The target is a nuclear transport factor 2 family protein from Actinomycetota: MAEPEIERLLARYCQRCDDGDWEAFAELFAVDARFVVMGRTSEGRAAIRAFLEGSMPPERRGKHLIAQSDVEVDASGDTAFAVTDFTFVAKVDGGYAITSAGRYHDDLRRDAGGEWRFARREIRFL

The starting binder is a nanobody, numbered sequentially along its chain: EVQLVESGGGVVQPGGSLRLSCVASRITGGLIDMAWYRQTPGNQRDWLATIAQTGVTTYADSVKGRFTVSRDNAKNTVYLQMNSLRPEDTALYYCRDEFLGYWGQGTLVTVSS

A model of the two together, with the target as the first chain:
Amino acid sequence: MAEPEIERLLARYCQRCDDGDWEAFAELFAVDARFVVMGRTSEGRAAIRAFLEGSMPPERRGKHLIAQSDVEVDASGDTAFAVTDFTFVAKVDGGYAITSAGRYHDDLRRDAGGEWRFARREIRFL
Amino acid sequence: EVQLVESGGGVVQPGGSLRLSCVASRITGGLIDMAWYRQTPGNQRDWLATIAQTGVTTYADSVKGRFTVSRDNAKNTVYLQMNSLRPEDTALYYCRDEFLGYWGQGTLVTVSS
């Protein structure tokens, strides 16, 4: 079923980004995927990786935590939409703090091999 | 594209105070994580302070207790209040959008006896 595989994709985004596993992170995206934030668009795996890697250097890494996603799979079974709330938790003096929060708006696509990937992710901050 | 303009630099005696401002323009969606850096000739830029989207602040040990970063989201502006200034604080001060990677042009602070 598509929904458990989509939930795994959404979780892997968070973990691979948090770990700086940029090669494996980029594979979560379709080759022609778009990443949209604050009016900027990164197109393709290389551009998406470069943007996220630049915004998430090792000294500023933390944890992306996501809530249950609202997922709708199209009648084809090969495309879907997901809306997911997120928070980012980082280490600070005296403990941990939420340093950002927002919502992901995702277009998802199953490739010919049956693998679900991001076709488009848009971040909207709180 | 986003533009960052720092202001408020100048000449001040040791022990004095200055307040720097960083005004952002051409923004979509407001400011996320913003930071202050400084640079002396021949050296890399040193991180000083960050203010997160949520308002959480962090400071380099060299300025903790003397410098305070704050933000006014309605004006798309970040401030650096610098107190108890020392000659070694003489530098070009930059703000940076840490999420998008944009730098301002810098404002010069000179602390001289």
């Amino acid at each position: 079923m598509a929904e458990p595989e989509i939930e795994r994709l959404l979780a892997r985004y968070c973990q691979r980004c948090d770990d700086g596993d940029w090669e494996a992170f980029a594979e979560l995206f379709a080759v022609d995927a778009r990443f949209v934030v604050m009016g900027r668009t990164s197109e393709g795996r290389a551009a998406i990786r470069a943007f996220l890697e630049g915004s998430m250097p090792p000294e500023r890494r933390g944890k992306h935590l996501i809530a249950q996603s609202d997922v709708e799979v199209d009648a084809s079974g090969d495309t879907a939409f997901a809306v997911t709330d997120f928070t980012f938790v980082a280490k600070v003096d005296g403990g941990y703090a939420i340093t950002s929060a927002g919502r992901y708006h995702d277009d998802l696509r199953r490739d010919a091999g049956g693998e679900w990937r991001f076709a488009r992710r848009e971040i909207r901050f709180l | 594209e986003v533009q960052l303009v720092e202001s408020g630099g100048g000449v001040v005696q040791p022990g004095g105070s200055l307040r720097l401002s960083c005004v952002a323009s051409r923004i979509t969606g407001g400011l996320i994580d913003m930071a202050w850096y400084r640079q002396t000739p021949g050296n890399q830029r040193d991180w000083l302070a960050t203010i997160a989207q949520t308002g959480v602040t962090t400071y380099a040990d060299s300025v903790k207790g003397r410098f305070t970063v704050s933000r006014d989201n309605a004006k798309n502006t970040v401030y650096l209040q610098m107190n108890s200034l020392r000659p070694e604080d003489t530098a070009l001060y930059y703000c940076r959008d840490e999420f998008l990677g944009y730098w301002g042009q810098g404002t010069l602070v000179t602390v001289s006896s």

All structures and outcomes here are computed predictions, plausible but untested by experiment.

## Trial 1

How does T54N in the binder's CDR2 change affinity for the target?

Prediction: It probably lowers it greatly, so T54 stays. T54 rests against target strand residues I98, T99 and S100 and hydrogen-bonds to that strand's backbone. With asparagine, no reliable binding pose emerges, suggesting that threonine's compact pairing of hydroxyl and methyl suits this spot.

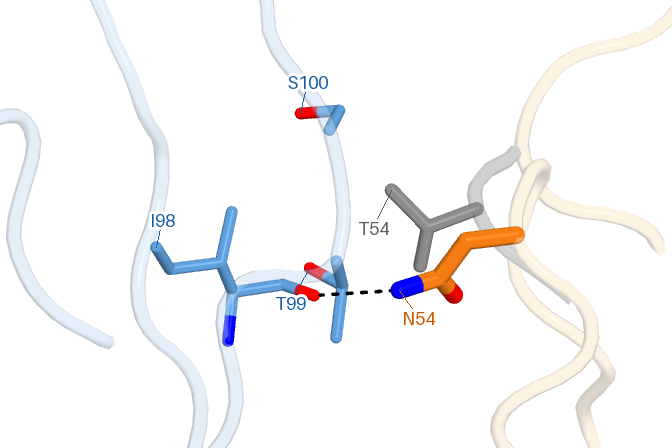
T54N beside target I98, T99 and S100, with the old side chain gray, the new one orange and target residues blue. These views use one predicted model apiece and draw its polar contacts as dashes; a bond that most other predictions lack is treated as absent in the text.

## Trial 2

Will the target be bound less tightly after A52F, T57Y and T58R in CDR2?

Prediction: No, probably more tightly, and all three are kept. F52 extends alanine's contact with target T99 to V92. Y57 gains a backbone hydrogen bond with target D93, and R58 reaches beyond target V92 to K91 and D93. Broader coverage may explain the gain, though no single substitution can be credited.

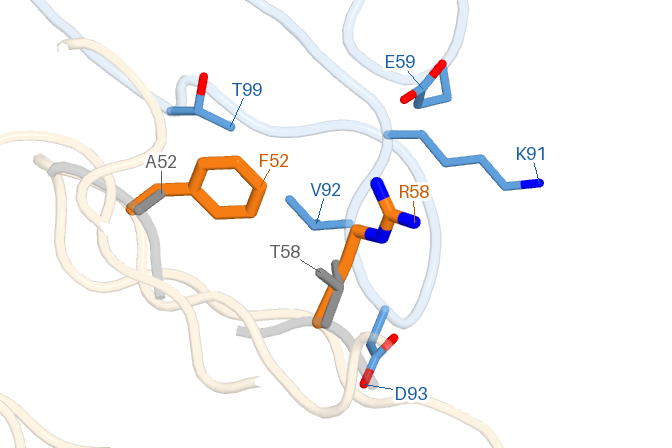
T58R and A52F near target K91, V92, D93 and T99.

## Trial 3

Do G30A in CDR1 and F52W make a better binder than the best design so far?

Prediction: No, likely a poorer one, and both are dropped. Position 30 still only grazes target M38, and tryptophan meets target V92 and T99 as phenylalanine does. The contacts do not explain the loss.

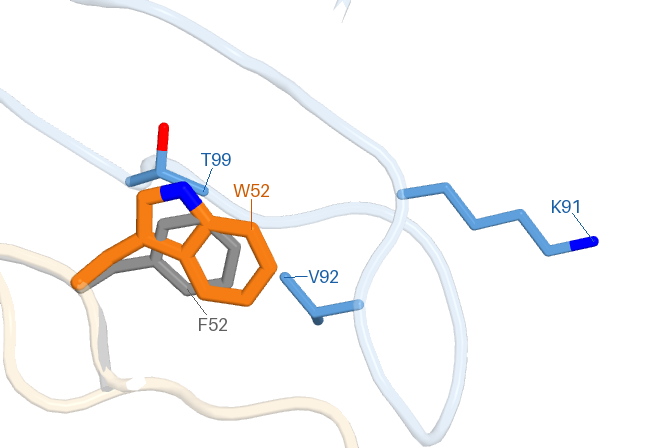
F52W beside target K91, V92 and T99.

## Trial 4

How do F52S, R58L and L100F change affinity?

Prediction: They probably lower it, and none is kept. In CDR3, F100 adds target V37 and R40 to leucine's contacts with M38 and F51. However, S52 gives up target V92 while gaining a hydrogen bond to T99, and L58 loses target K91 and D93. Binder Y57 and Y59 also release D93, so the CDR2 losses may outweigh the added packing.

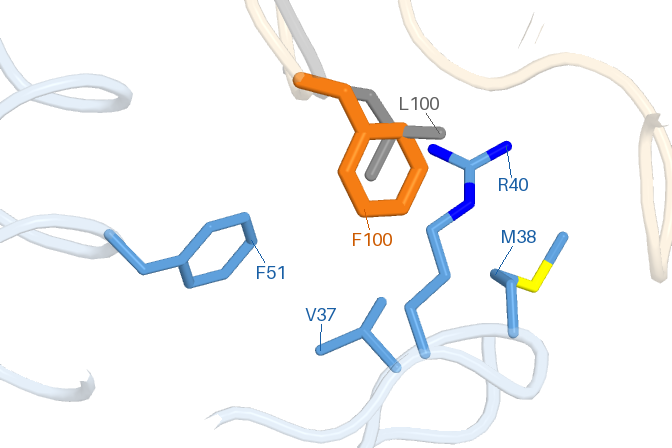
L100F among target V37, M38, R40 and F51.

## Trial 5

Will binding be weaker after G30H and I32E in CDR1?

Prediction: Yes, probably far weaker, and both are discarded. I32 lies against target M38 and F125, whereas the variant has no dependable pose. A charge on that hydrophobic patch is a plausible cause, though histidine's bulk may contribute.

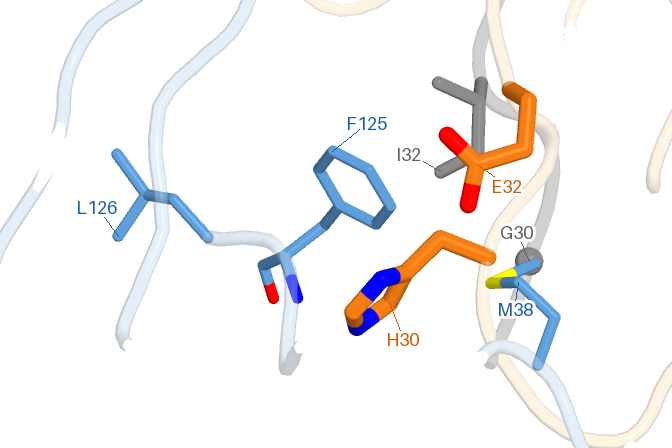
I32E and G30H overlaid on the earlier pose, near target M38, F125 and L126.

## Trial 6

Is the Q53I version a better binder than the best design so far?

Prediction: No, it is expected to be much poorer, so Q53 stays. This CDR2 residue pairs backbones with target T99, touches S100 and hydrogen-bonds to the backbones of target A101 and L126. Isoleucine's side chain cannot form hydrogen bonds, which may be why no convincing complex appears.

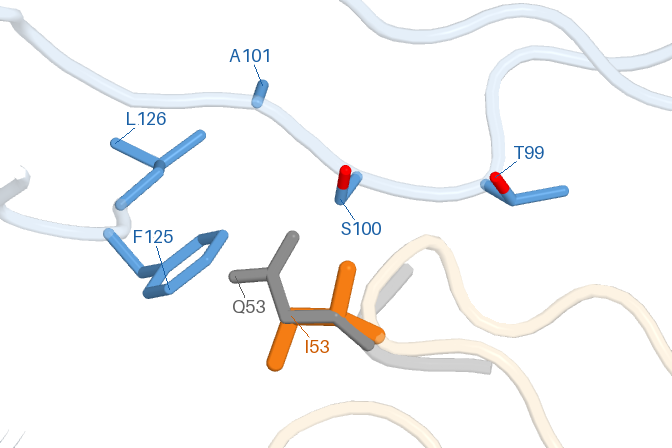
Q53I overlaid on the earlier pose, near target T99, S100, A101 and L126.

## Trial 7

What do G30T, I32P and Y57R do to affinity?

Prediction: They probably reduce it, and none carries forward. T30 gains a hydrogen bond to the backbone of target L126, but P32 keeps only target M38, losing F125. R57 lacks tyrosine's backbone bond to target D93. Either loss could be responsible.

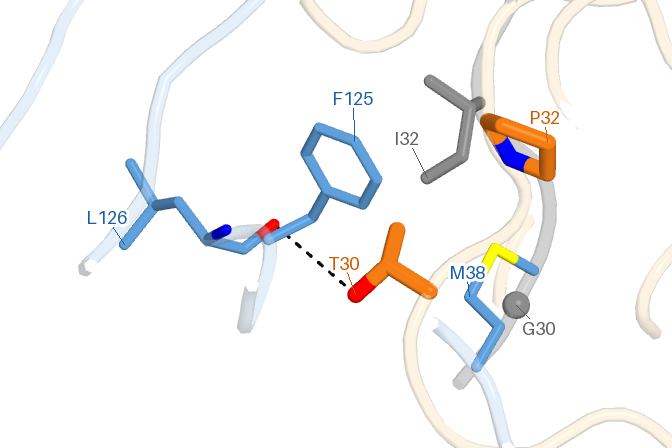
I32P and G30T beside target M38, F125 and L126.

## Trial 8

Will the target be held less tightly after F52Y, Y59L and F99S?

Prediction: Yes, probably less tightly, and all are dropped. In CDR3, F99 nestles among target V37, F51, S55 and F125, a surface that serine hardly reaches. L59 loses a backbone bond to target D93, while Y52 retains phenylalanine's contacts. Uncovering the hydrophobic patch likely costs something, but the trial does not isolate it.

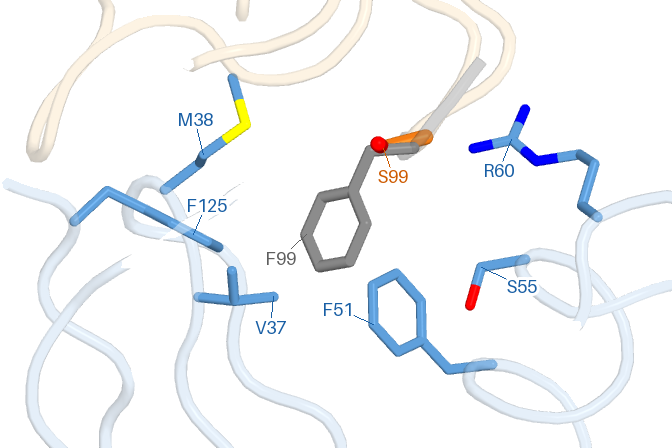
F99S among target V37, F51, S55 and F125.

## Trial 9

Does Y59Q in CDR2 give a better binder than the best design so far?

Prediction: No, they are likely on par, so Y59 stays. Both residues hydrogen-bond to target D93 through their backbone, which may explain why the ring is dispensable.

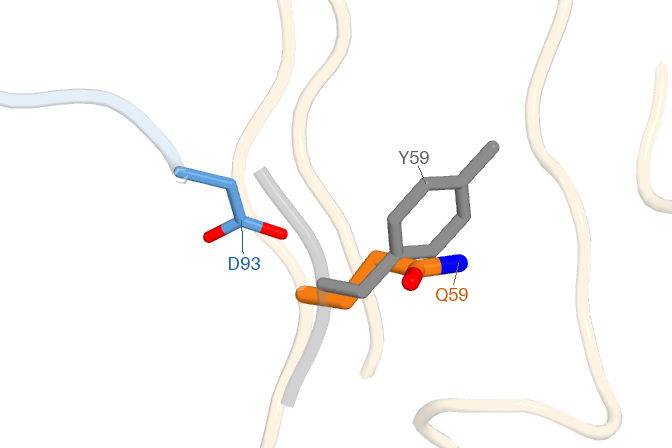
Y59Q beside target D93.

## Trial 10

How does Q53M change affinity?

Prediction: It probably lowers it sharply and is discarded. Methionine has roughly glutamine's length but lacks the amide for bonding to target A101 and L126. As with isoleucine, no trustworthy pose results, suggesting that this position needs polar bonds as well as reach.

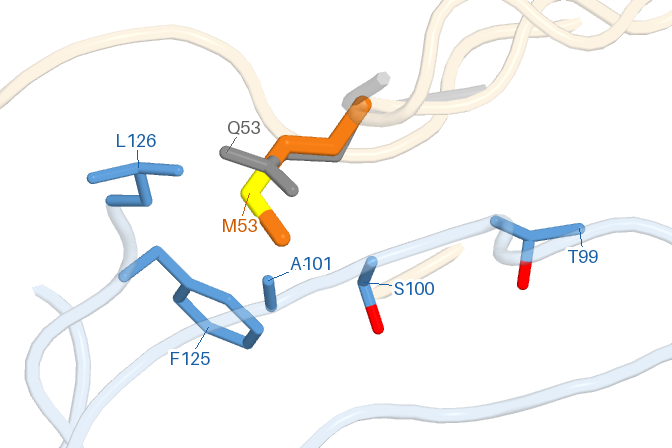
Q53M overlaid on the earlier pose, near target T99, S100, A101 and L126.

## Trial 11

Will the target be bound less tightly after D33H in CDR1?

Prediction: No, probably about as tightly, and D33 stays. Histidine leans on target T99, which aspartate only brushes, but the extra contact brings no evident benefit.

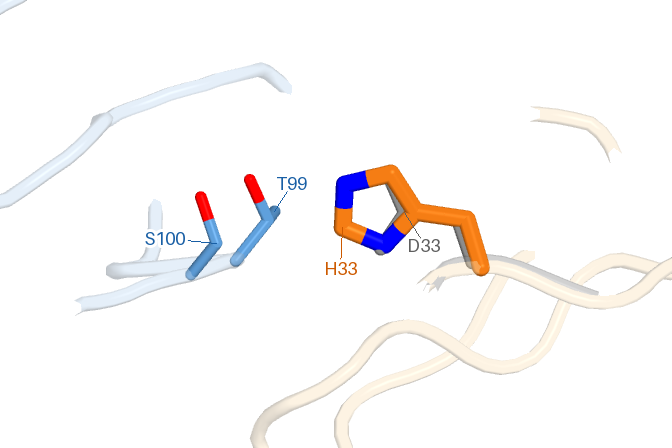
D33H beside target T99 and S100.

## Trial 12

Do G29N and V56N make a better binder than the best design so far?

Prediction: No, likely a comparable one, and neither is kept. In CDR1, N29 makes fuller contact with target M38, while binder T28 loses its packing. In CDR2, N56 retains target V92 but gives up A97 and T99. Gains and losses may cancel.

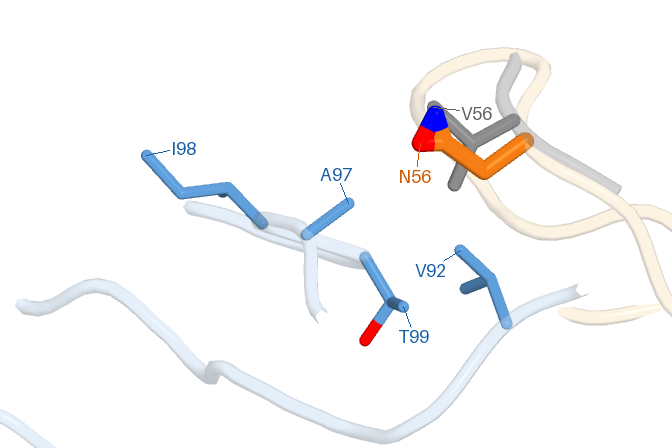
V56N near target V92, A97 and T99.

## Trial 13

How does G101Q in CDR3 change affinity?

Prediction: It probably raises it, and Q101 is kept. Glycine makes no lasting contact, whereas glutamine reaches a target helix, hydrogen-bonding to the backbone of F51 and resting on G54. Its length and polar tip appear to supply a new anchor.

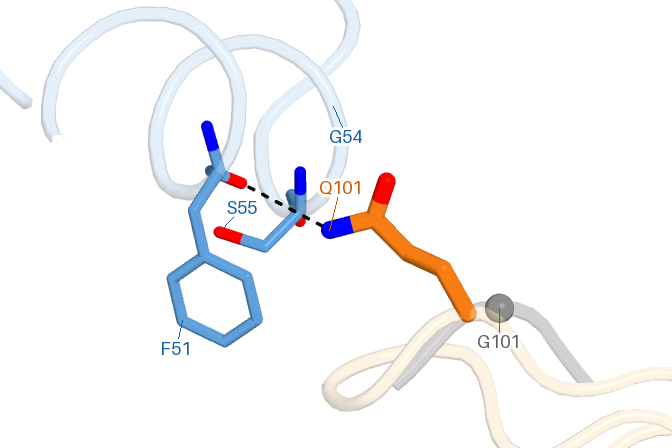
G101Q beside target F51, G54 and S55.

## Trial 14

Will binding be weaker after G30P and D33N?

Prediction: No, probably stronger, and both are kept. Where glycine only skims target M38, P30 sits against target F125. Position 33 trades a glancing contact with target T99 for one with R60. Proline may add hydrophobic packing and stiffen CDR1, but its effect cannot be separated from that of D33N.

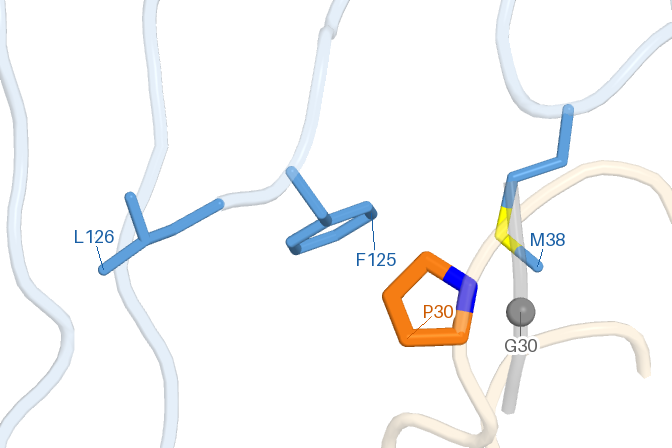
G30P near target M38, F125 and L126.

## Trial 15

Is the version with V56Y, F99L and Q101N a better binder than the best design so far?

Prediction: No, it is likely poorer and is set aside. Y56 loses target T99. L99 loses target M38 and F51, though its backbone bonds to S55. N101, perhaps too short, misses glutamine's hydrogen bond to the target helix. Any of these could contribute.

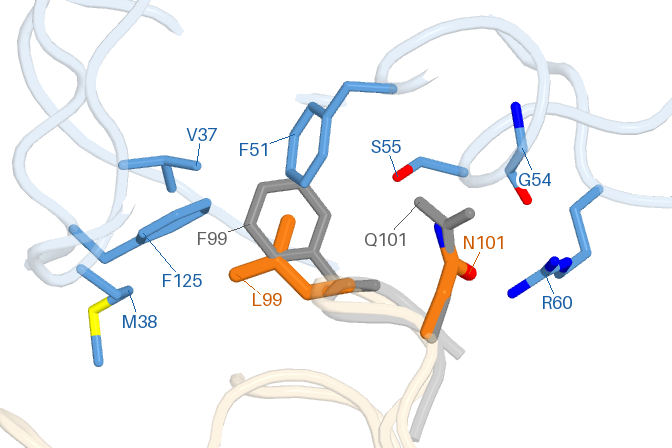
F99L and Q101N among target V37, M38, F51, G54, S55 and F125.

## Trial 16

What do I32G and T54N do to affinity?

Prediction: They probably reduce it greatly, and both are dropped. G32 has no side chain to cover target M38 and F125. N54 still bonds to the backbone of target I98 but loses threonine's packing and its bonds to T99. T54N is already very damaging alone in trial 1, so glycine's share is uncertain.

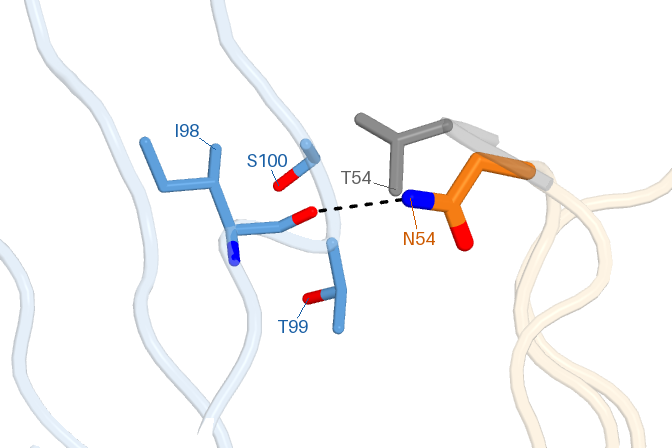
T54N beside target I98, T99 and S100.

## Trial 17

Will the target be held less tightly after R58N?

Prediction: Yes, probably less tightly, so R58 stays. Asparagine keeps target V92 and adds a hydrogen bond to the backbone of D93, but binder V56 and Y57 lose their packing on those respective residues. The new bond seems not to repay the neighbours' poorer fit.

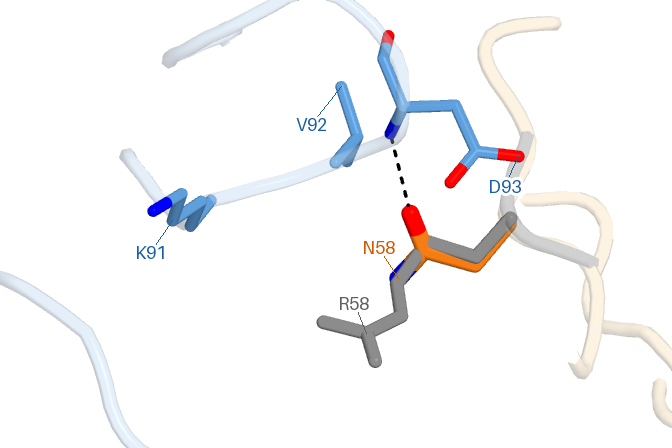
R58N near target K91, V92 and D93.

## Trial 18

Does Y57R alone give a better binder than the best design so far?

Prediction: No, likely a far poorer one, so Y57 stays. Tyrosine's packing and backbone bond with target D93 vanish, binder Y59 also releases D93, and binder F52 leaves target V92. The aromatic side chain may help position this whole stretch of CDR2.

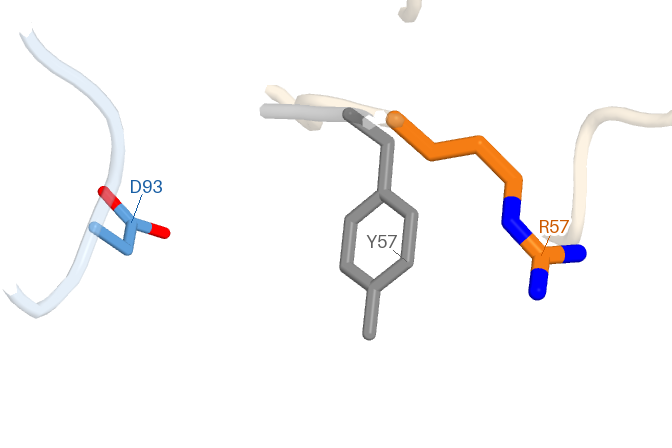
Y57R beside target D93.

## Trial 19

How do R96W and E98D in CDR3 change affinity?

Prediction: They probably lower it greatly, and neither is kept. Binder R96 sits near the like-charged target R60, with which binder E98 forms a salt bridge. The variant binds in a different pose, with W96 on target M38, S100 and F125, and D98 at target M38 and S55. Losing the salt bridge and the original fit may outweigh any relief from repulsion.

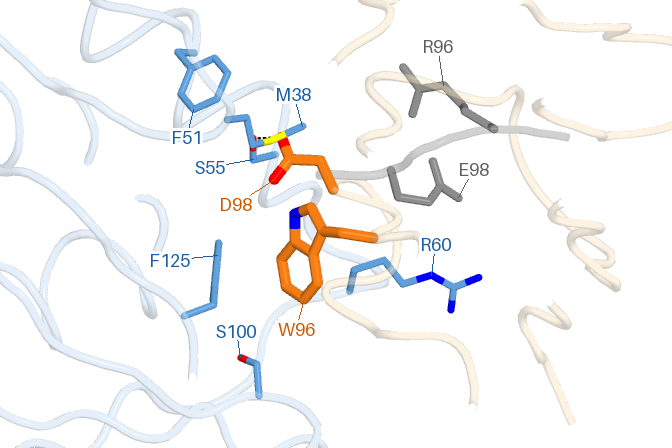
E98D and R96W near target M38, S55, R60, S100 and F125.

## What the target wants

The best design overall comes from trial 14. It carries G30P, D33N, A52F, T57Y, T58R and G101Q, and is predicted to bind far better than the starting nanobody.

Its sequence is: EVQLVESGGGVVQPGGSLRLSCVASRITGPLINMAWYRQTPGNQRDWLATIFQTGVYRYADSVKGRFTVSRDNAKNTVYLQMNSLRPEDTALYYCRDEFLQYWGQGTLVTVSS

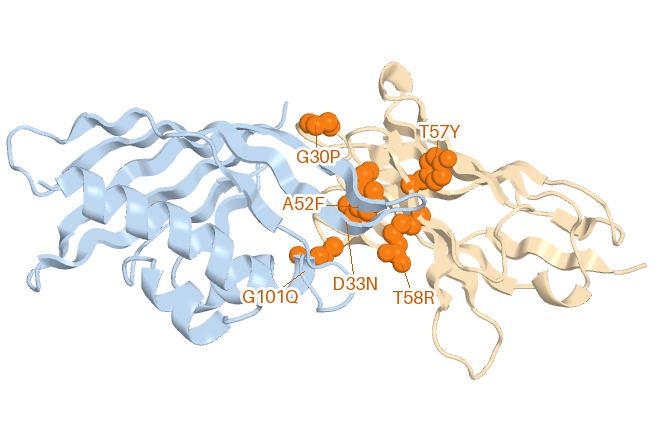
The final complex, with the target pale blue, the binder pale orange and side chains that differ from the start as orange spheres.

The predictions favor a CDR2 that hydrogen-bonds to the target backbone around I98 to A101, using glutamine at binder position 53 and threonine at 54. Alongside them, binder F52, Y57 and R58 cover target V92 and D93, with tyrosine strongly preferred to arginine at 57.

The target's hydrophobic surface of V37, M38, F51 and F125 appears to want nonpolar partners, supplied by binder P30, I32, F99 and L100. Nearby, the predictions favor a long polar side chain at binder 101 to reach the helix, and the best design retains E98 opposite target R60. Binder positions 33 and 59 tolerate some variation.

The changes to avoid, according to the predictions, are hydrophobic replacements at 53, asparagine at 54 or 58, and arginine at 57. Combined substitutions also caution against charging or shrinking I32, shrinking F99, or pairing R96W with E98D. Added contacts seem most useful when they leave these anchors in place.